# A nanobody interface with 2-iminobutanoate/2-iminopropanoate deaminase

The target is 2-iminobutanoate/2-iminopropanoate deaminase from Actinomycetes: MENPLRTTIETGDAPRPAGPYSQAVRAGDFVFVSGQVPRGVDGSYVPGDVASETRLTLRNLAAVARAAGVDLGQAVQVTAYLADGADIAEFNRAYAEFFTDAPPARTTVVAGLRQVKVELDAVLYVGSP

The starting nanobody, numbered sequentially along its chain: DVQLVESGGGLVQAGGSLRLSCAASGFTFSNSLMSWGRQAPGKGREWVSDIYPITLWTYYASSVKGRFTISRDNAKNTLYLQMNNLKPEDTALYYCVKNVSTKTVLGYVWGQGTQVTVSS

In silico complex, binder last:
């Protein structure tokens, strides 16, 4: 009968939030996914080159998307935060492995990440076609 | 036009195995995220498994993890689902699924499905 305007989304297949935020929040036809980083599900940082950190970050993002009932093909926006601007070409090569058909809109910025080389958030469309 | 044609379904006893195939055409299969879905009698459609292009990472619904294996053969434009240790609750119409989100369309194409029936 009632459709909630806003719901939280949680999964054990991606790292738990490290602070006071949700892994993702659905509002209407959109899901807003919090910044994912190259951590394992136990929360441990898995250090590597920018390509390996990108792939693990995207694996975490895909796990949260599945908890929302979709996959990364439903992403409409991605924001990419890189620790080092010199990494952008290698980041793009690894990133492209996940977004080969119709990639989402993307903003890419260099940011003061404390420990990791890559962080990504996303907006997913979850409405009916 | 995207076309997805499933085959390999049938009647099998509990504990048995089946391998489903999906012949795909009308798009660049090797670059595409592919999925399996299913619909049990009287129930809604349920996601089963994903396989990502290139990295070949796989994801599974908790109900099938450890028993089902998704795979792909890019040379044959074919998606597979190996189903082992089948249970009566796996009885469903199984669908090959492609995300068709484009610049103008978001959504999924589902094939016509192949029936899997697991008897006790």
């Amino acid at each position: 009968m009632e459709n909630p305007l806003r719901t939280t989304i949680e999964t054990g297949d991606a790292p738990r939030p490290a602070g006071p935020y949700s892994q993702a929040v659905r509002a209407g036809d959109f899901v807003f996914v919090s910044g994912q980083v190259p951590r394992g599900v136990d929360g441990s940082y898995v250090p590597g080159d920018v390509a390996s950190e990108t792939r693990l970050t995207l694996r975490n993002l895909a796990a949260v998307a599945r908890a929302a009932g979709v996959d990364l093909g439903q992403a409409v926006q991605v924001t990419a935060y890189l620790a080092d601007g010199a990494d952008i070409a290698e980041f793009n090569r690894a990133y492209a492995e996940f977004f080969t058909d119709a990639p989402p809109a993307r903003t890419t910025v260099v940011a003061g990440l404390r420990q990791v080389k890559v962080e990504l958030d996303a907006v997913l469309y979850v409405g009916s076609p | 036009d995207v076309q997805l044609v499933e085959s390999g379904g049938g009647l099998v006893q509990a504990g048995g195995s089946l391998r489903l195939s999906c012949a795909a055409s009308g798009f660049t299969f090797s670059n595409s995220l592919m999925s399996w879905g299913r619909q049990a009698p009287g129930k809604g459609r349920e996601w089963v498994s994903d396989i990502y292009p290139i990295t070949l990472w796989t994801y599974y619904a908790s109900s099938v993890k450890g028993r089902f294996t998704i795979s792909r053969d890019n040379a044959k434009n074919t998606l597979y689902l190996q189903m082992n240790n089948l249970k009566p609750e796996d009885t469903a119409l199984y669908y090959c699924v492609k995300n068709v989100s484009t610049k103008t369309v978001l959504g999924y194409v589902w094939g016509q499905g192949t029936q899997v029936t697991v008897s006790s």

Nothing here has been assayed; all structures and effects on binding are computed predictions.

## The loops facing target Thr100 and Asp71

The short version for N31R, S32G and S35T: likely better binding. Binder Arg31 keeps the asparagine's backbone hydrogen bond and packing with target Thr100, Gly32 makes no stable contact, and Thr35 only grazes target Asp71. Binder Asp50 no longer lies close to Asp71, which may ease repulsion between the two carboxylates, though no single mutation can take the credit. This mutant becomes the running best.

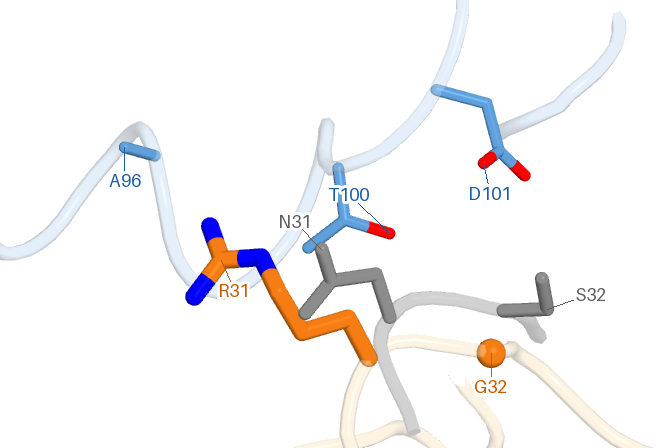
N31R and S32G near target Thr100 and Asp101, with old side chains gray, new ones orange and target residues blue. Here and below, any dashes link polar atoms that lie close in one sampled model; the text counts only contacts that most of the models share.

The predicted grip of the D50F, T102S and L106F mutant loosens sharply, and no reliable bound structure emerges. Phenylalanine cannot replace the salt bridge from binder Asp50 to target Arg66, a plausible cause. The other mutations also alter contacting side chains: Thr102 rests against target Asp101 and Ala102, and Leu106 against target Gln74, Tyr125 and the C-terminal tail.

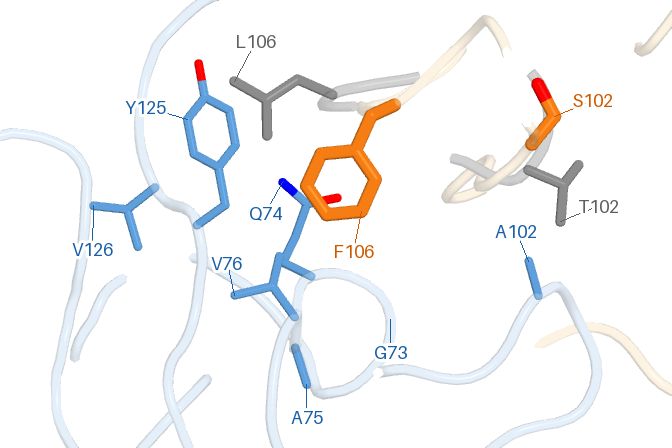
L106F and T102S near target Gln74, Ala102 and Tyr125.

With R31G and Y108R, the binder is predicted to bind more weakly than the running best. Gly31 keeps the backbone bond to target Thr100 but has no side chain to pack there. Arg108, despite its complementary charge, fails to take over the tyrosine's hydrogen bond to target Asp71. The salt bridge from binder Lys65 to target Asp13 also disappears.

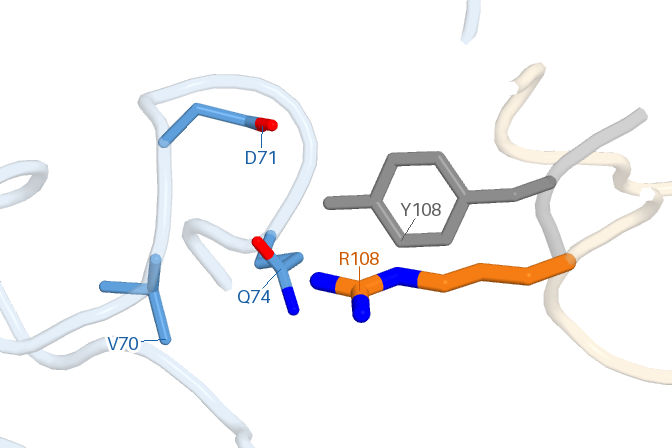
Y108R beside target Val70, Asp71 and Gln74.

In short, R31P, L33Y and N99D likely give far worse binding. The mutant cannot be placed with confidence, so only the old contacts offer clues. Binder Asn99 hydrogen-bonds to target Asp71 and Gln74, and an aspartate there would probably repel Asp71. Tyr33 may crowd that same target residue, while Pro31 may disturb the backbone that meets target Thr100.

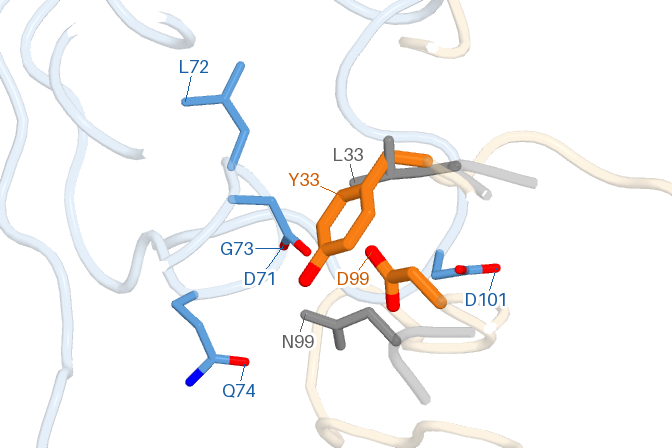
N99D and L33Y laid onto the earlier design's pose, near target Asp71 and Gln74.

The modelled grip of the R31K, T55V, S101K and G107Y mutant loosens. Lys101 trades the serine's hydrogen bond to target Gln74 for one to the backbone of target Asp101, and packs against target Gly73 and Ala102. Val55 preserves the old packing, and Tyr107 finds no lasting partner. The cost may lie in other lost hydrogen bonds, from binder position 31 to target Thr100 and from binder Asn99 to Gln74.

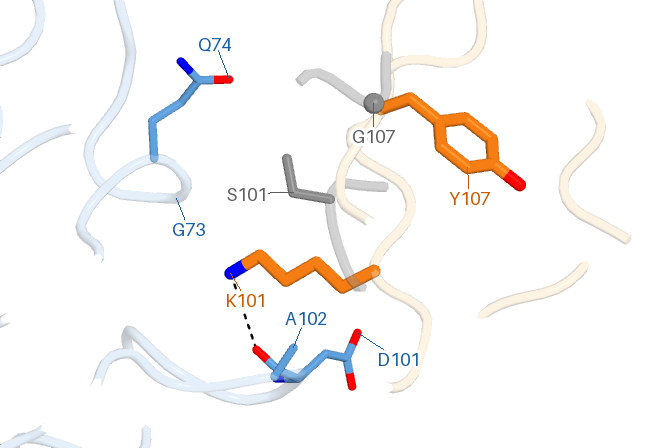
S101K and G107Y with target Gly73, Gln74, Asp101 and Ala102.

Carrying T55A and Y108H, the binder is expected to bind far more weakly than the running best. His108 still hydrogen-bonds to target Asp71, but the small Ala55 gives up the threonine's packing against target Arg55 and Phe98. Binder Tyr52 also lets go of target Leu72, and binder Asn99 loses its bond to target Gln74, suggesting a disturbance that spreads beyond the mutated sites.

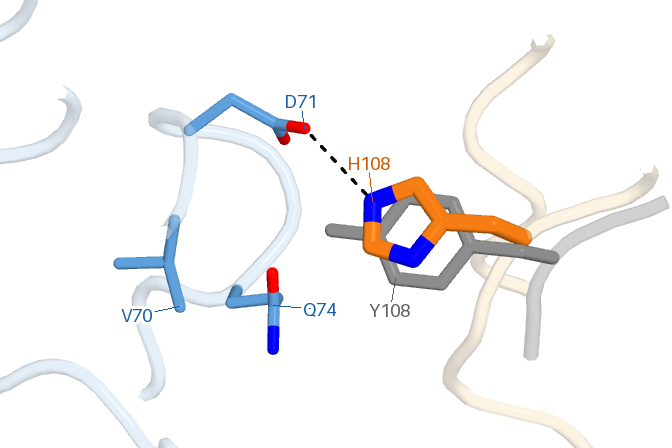
Y108H beside target Val70, Asp71 and Gln74.

## The target's helices and neighbouring loops

The short version for L33F, Y59R and Y108F: likely worse binding. Binder Tyr59 lies along a helix, against target Arg59, Ala62 and Ala63. Its replacement holds only Ala62 and brings a positive charge near target Arg66, which is probably unfavorable. Phe33 still packs against target Asp71, but Phe108 lacks the hydroxyl that bonded to it.

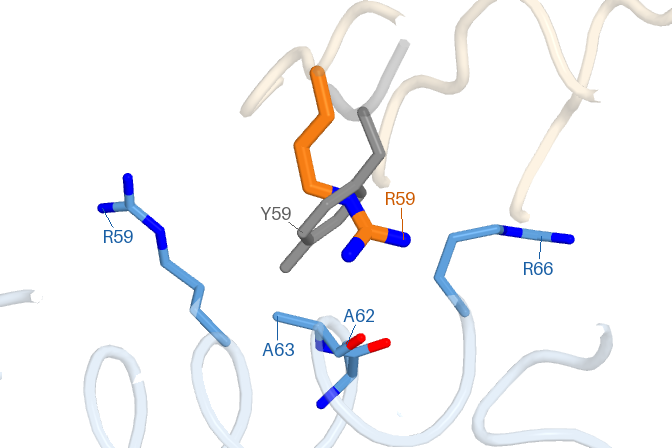
Y59R with target Arg59, Ala62, Ala63 and Arg66.

The computed grip of the R31K and V105I mutant neither tightens nor loosens appreciably. Lys31 retains the backbone bond to target Thr100, while Ile105 drops the valine's contacts with target Gln74 and Tyr125. Binder Tyr52 loses contacts too, but new ones, from binder Trp57 to target Ala62 and binder Tyr59 to target Asp13, may compensate. The running best is unchanged.

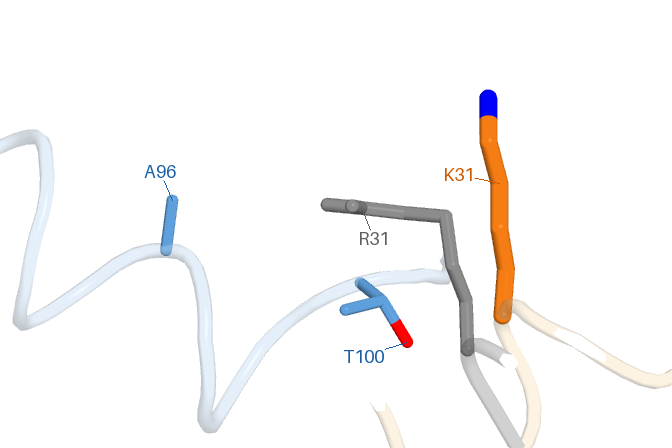
R31K beside target Ala96 and Thr100.

With R31K, I54A and V105R, the binder is predicted to bind far more weakly than the running best, and its placement is uncertain. Alanine removes most of the side chain that binder Ile54 lays against target Glu97, and arginine replaces a compact valine beside target Tyr125. Since R31K appears tolerated in the previous mutant, suspicion falls on these other two mutations.

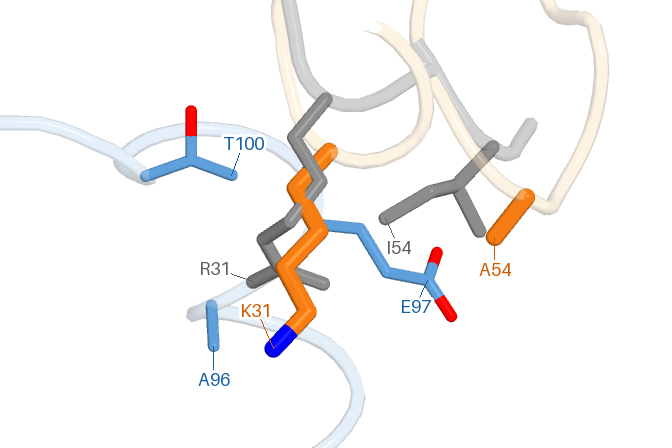
R31K and I54A near target Ala96, Glu97 and Thr100.

In brief, T55F, L106V and Y108K likely worsen binding. Lys108 forms a salt bridge with target Asp71, and Phe55 keeps target Arg55 while exchanging Phe98 for Glu97. However, the shorter Val106 loses all of the leucine's steady packing, and binder Asn99 and Ser101 both stop bonding to target Gln74. These losses may outweigh the new charge pair.

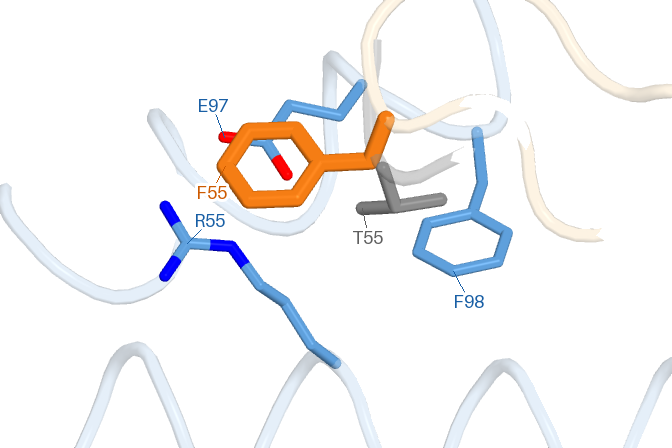
T55F with target Arg55, Glu97 and Phe98.

## CDR3 and the surface around target Gln74

The predicted grip of the R31N, Y59I, S101K and V105R mutant tightens. Lys101 gives up the serine's bond to target Gln74 but lies against target Gly73 and Ala102, bonding to the latter's backbone. Asn31 keeps the backbone bond to target Thr100, Ile59 touches only target Ala63, and Arg105 has no stable partner. Binder Tyr108 engages target Asp71 more fully.

Lysine's reach plausibly suits these target loops, yet S101K and V105R have each appeared in a poorer mutant, so the gain belongs to the combination. All four mutations pass into the running best.

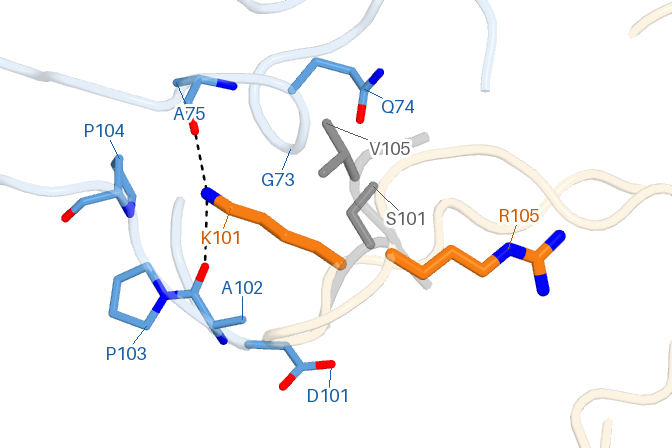
S101K and V105R near target Gly73, Gln74, Asp101 and Ala102.

Given G107Y and Y108K, the binder is expected to bind more strongly than the running best. Lys108 replaces the tyrosine's hydrogen bonds and packing with a salt bridge to target Asp71 and a hydrogen bond to target Gln74, while Tyr107 merely brushes the target's tail. Binder Thr35 gains a bond to target Arg66, and binder Lys101 one to the backbone of target Asp101.

Unlike the earlier Y108K mutant, this one retains Leu106, so the charge pair may pay off when nearby packing survives. Both mutations are carried forward.

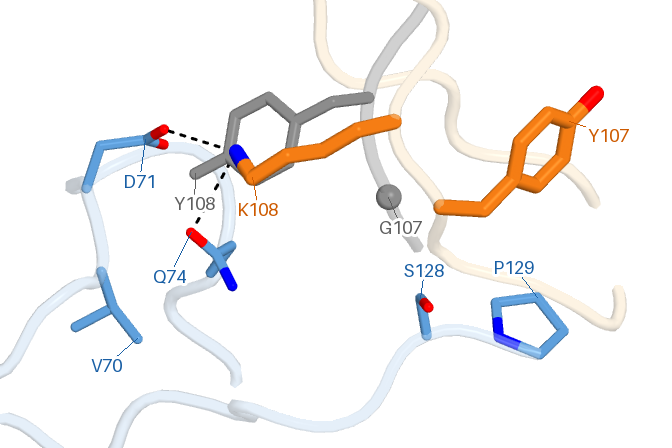
Y108K and G107Y with target Asp71, Gln74, Ser128 and Pro129.

The short version for I54R, L106M and Y107V: likely far worse binding. Arg54 touches target Glu97 without forming a salt bridge and loses the isoleucine's contact with target Thr100. Met106 leaves target Gln74 and Tyr125 for Ala102, and Val107 holds nothing steadily. Binder Trp57 and Ile59 lose target Ala62 and Ala63, respectively, which suggests that the whole nanobody sits differently.

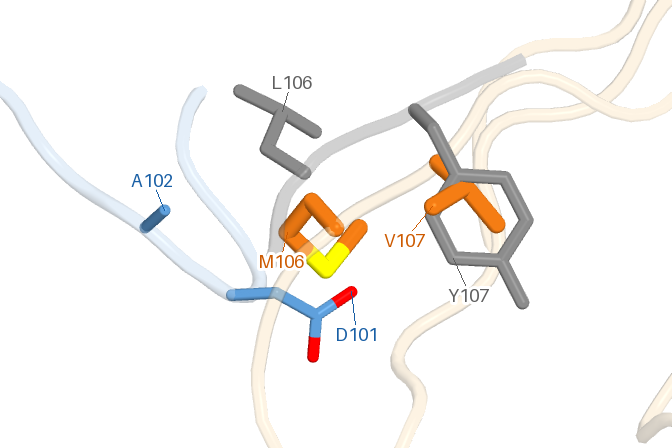
L106M and Y107V near target Asp101 and Ala102, with the old binder laid onto the new pose.

The modelled grip of the K101L and L106F mutant loosens. Leu101 still touches target Ala102 but, lacking an amino group, loses the lysine's hydrogen bonds to the backbones of target Gly73, Asp101 and Ala102. Phe106 keeps target Gln74 but not Tyr125. A salt bridge gained between binder Lys98 and target Asp101 apparently cannot make up the difference.

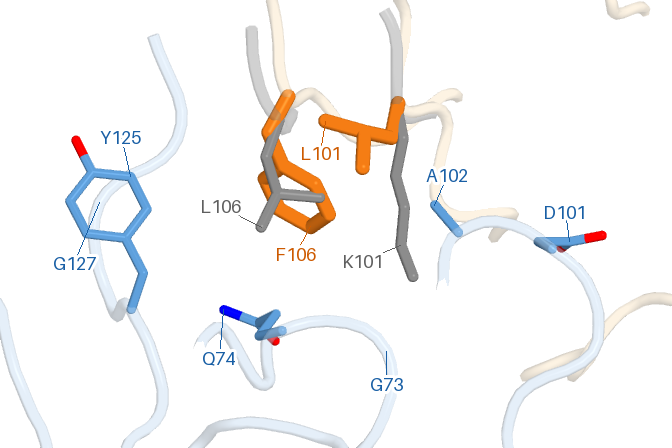
L106F and K101L with target Gly73, Gln74, Ala102 and Tyr125.

## Contacts with target Arg66, Asp71 and Glu97

With D50K and N99R, the binder is predicted to bind far more weakly than the running best, and no dependable complex is obtained. Reversing the charge of binder Asp50 would turn its salt bridge with target Arg66 into repulsion. Arginine might seem a good partner for target Asp71, but may be too bulky for the place where binder Asn99 bonds to it.

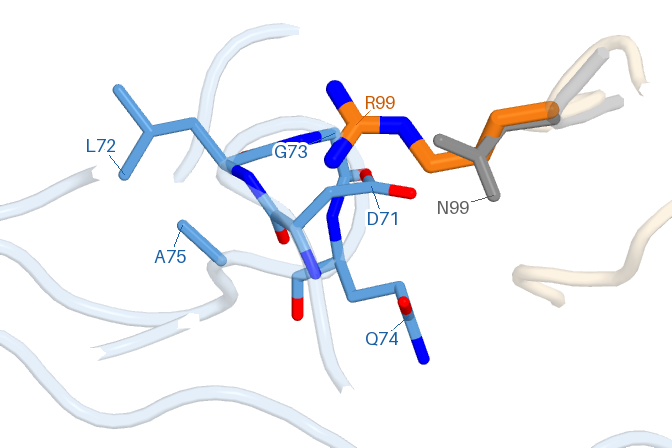
N99R laid onto the earlier design's pose, near target Asp71, Gly73 and Gln74.

In short, P53G, I54A and L106F likely give much worse binding. Ala54 loses the packing against target Glu97 and Thr100, and Phe106 meets target Pro129 in place of Gln74 and Tyr125. The backbone bond from binder Asn31 to Thr100 also goes. Binder Pro53 hardly contacts the target, but exchanging it for flexible glycine may slacken CDR2.

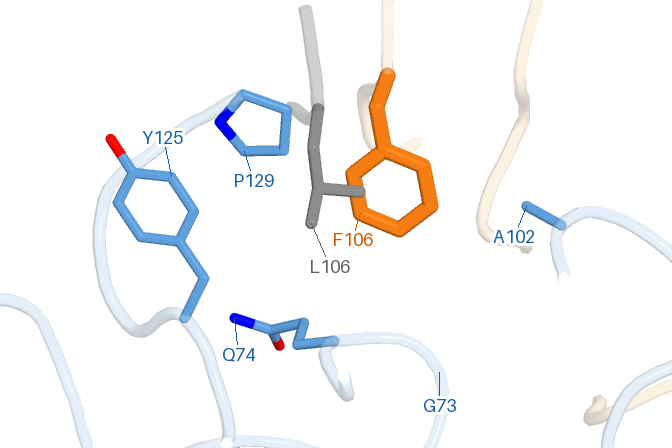
L106F with target Gln74, Tyr125 and Pro129.

The computed grip of the P53N, W57Y and N99H mutant loosens greatly. The local contacts do not explain this well: Asn53 gains a hydrogen bond to target Glu97, Tyr57 packs against target Arg55, Arg59 and Phe98, and His99 still bonds to target Asp71. Losses elsewhere may matter more, as binder Asn31, Thr55 and Leu106 give up contacts with target Thr100, Glu97 and Gln74, respectively.

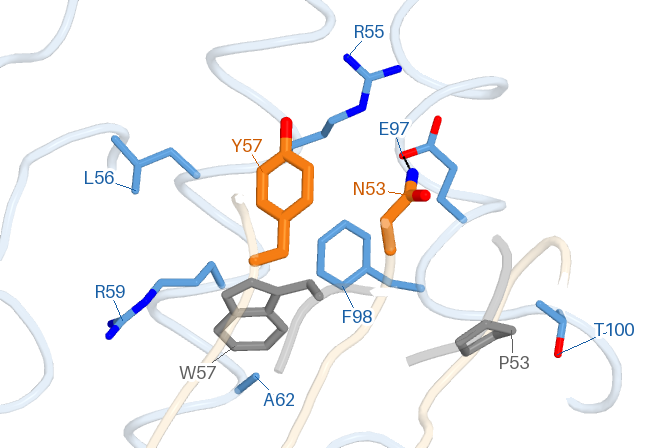
W57Y and P53N near target Arg55, Arg59, Glu97 and Phe98.

## The whole interface

The best design overall differs from the start by S32G, S35T, Y59I, S101K, V105R, G107Y and Y108K. It is predicted to bind far better than the start, through a confidently modelled interface.

Its sequence: DVQLVESGGGLVQAGGSLRLSCAASGFTFSNGLMTWGRQAPGKGREWVSDIYPITLWTIYASSVKGRFTISRDNAKNTLYLQMNNLKPEDTALYYCVKNVKTKTRLYKVWGQGTQVTVSS

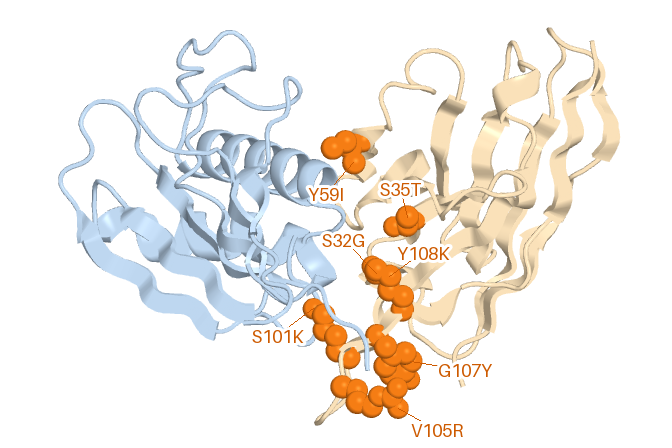
The final complex, with the target pale blue, the binder pale orange and side chains that differ from the start as orange spheres.

Because every mutant combines mutations, preferences at single positions remain inferences. The predictions favor matched charges: binder Asp50 against target Arg66, and binder Lys108 against target Asp71, with a small, neutral Asn99 also bonding to Asp71. At binder position 101 they favor, in the right combination, a long hydrogen-bond donor such as lysine that reaches the backbones of target Gly73, Asp101 and Ala102. Binder position 31 bonds through its own backbone and accepts several side chains.

Around these polar contacts, the predictions favor aliphatic packing from binder Ile54 against target Glu97 and Thr100, and from binder Leu106 against target Gln74 and Tyr125. The binder's aromatic Trp47, Tyr52 and Trp57 cover the target's helices. The changes to avoid are those seen only in mutants with weaker predicted binding: removing the acid at binder position 50, placing a positive charge beside target Arg66, or replacing binder Leu33, Pro53, Ile54, Thr55, Asn99 or Leu106.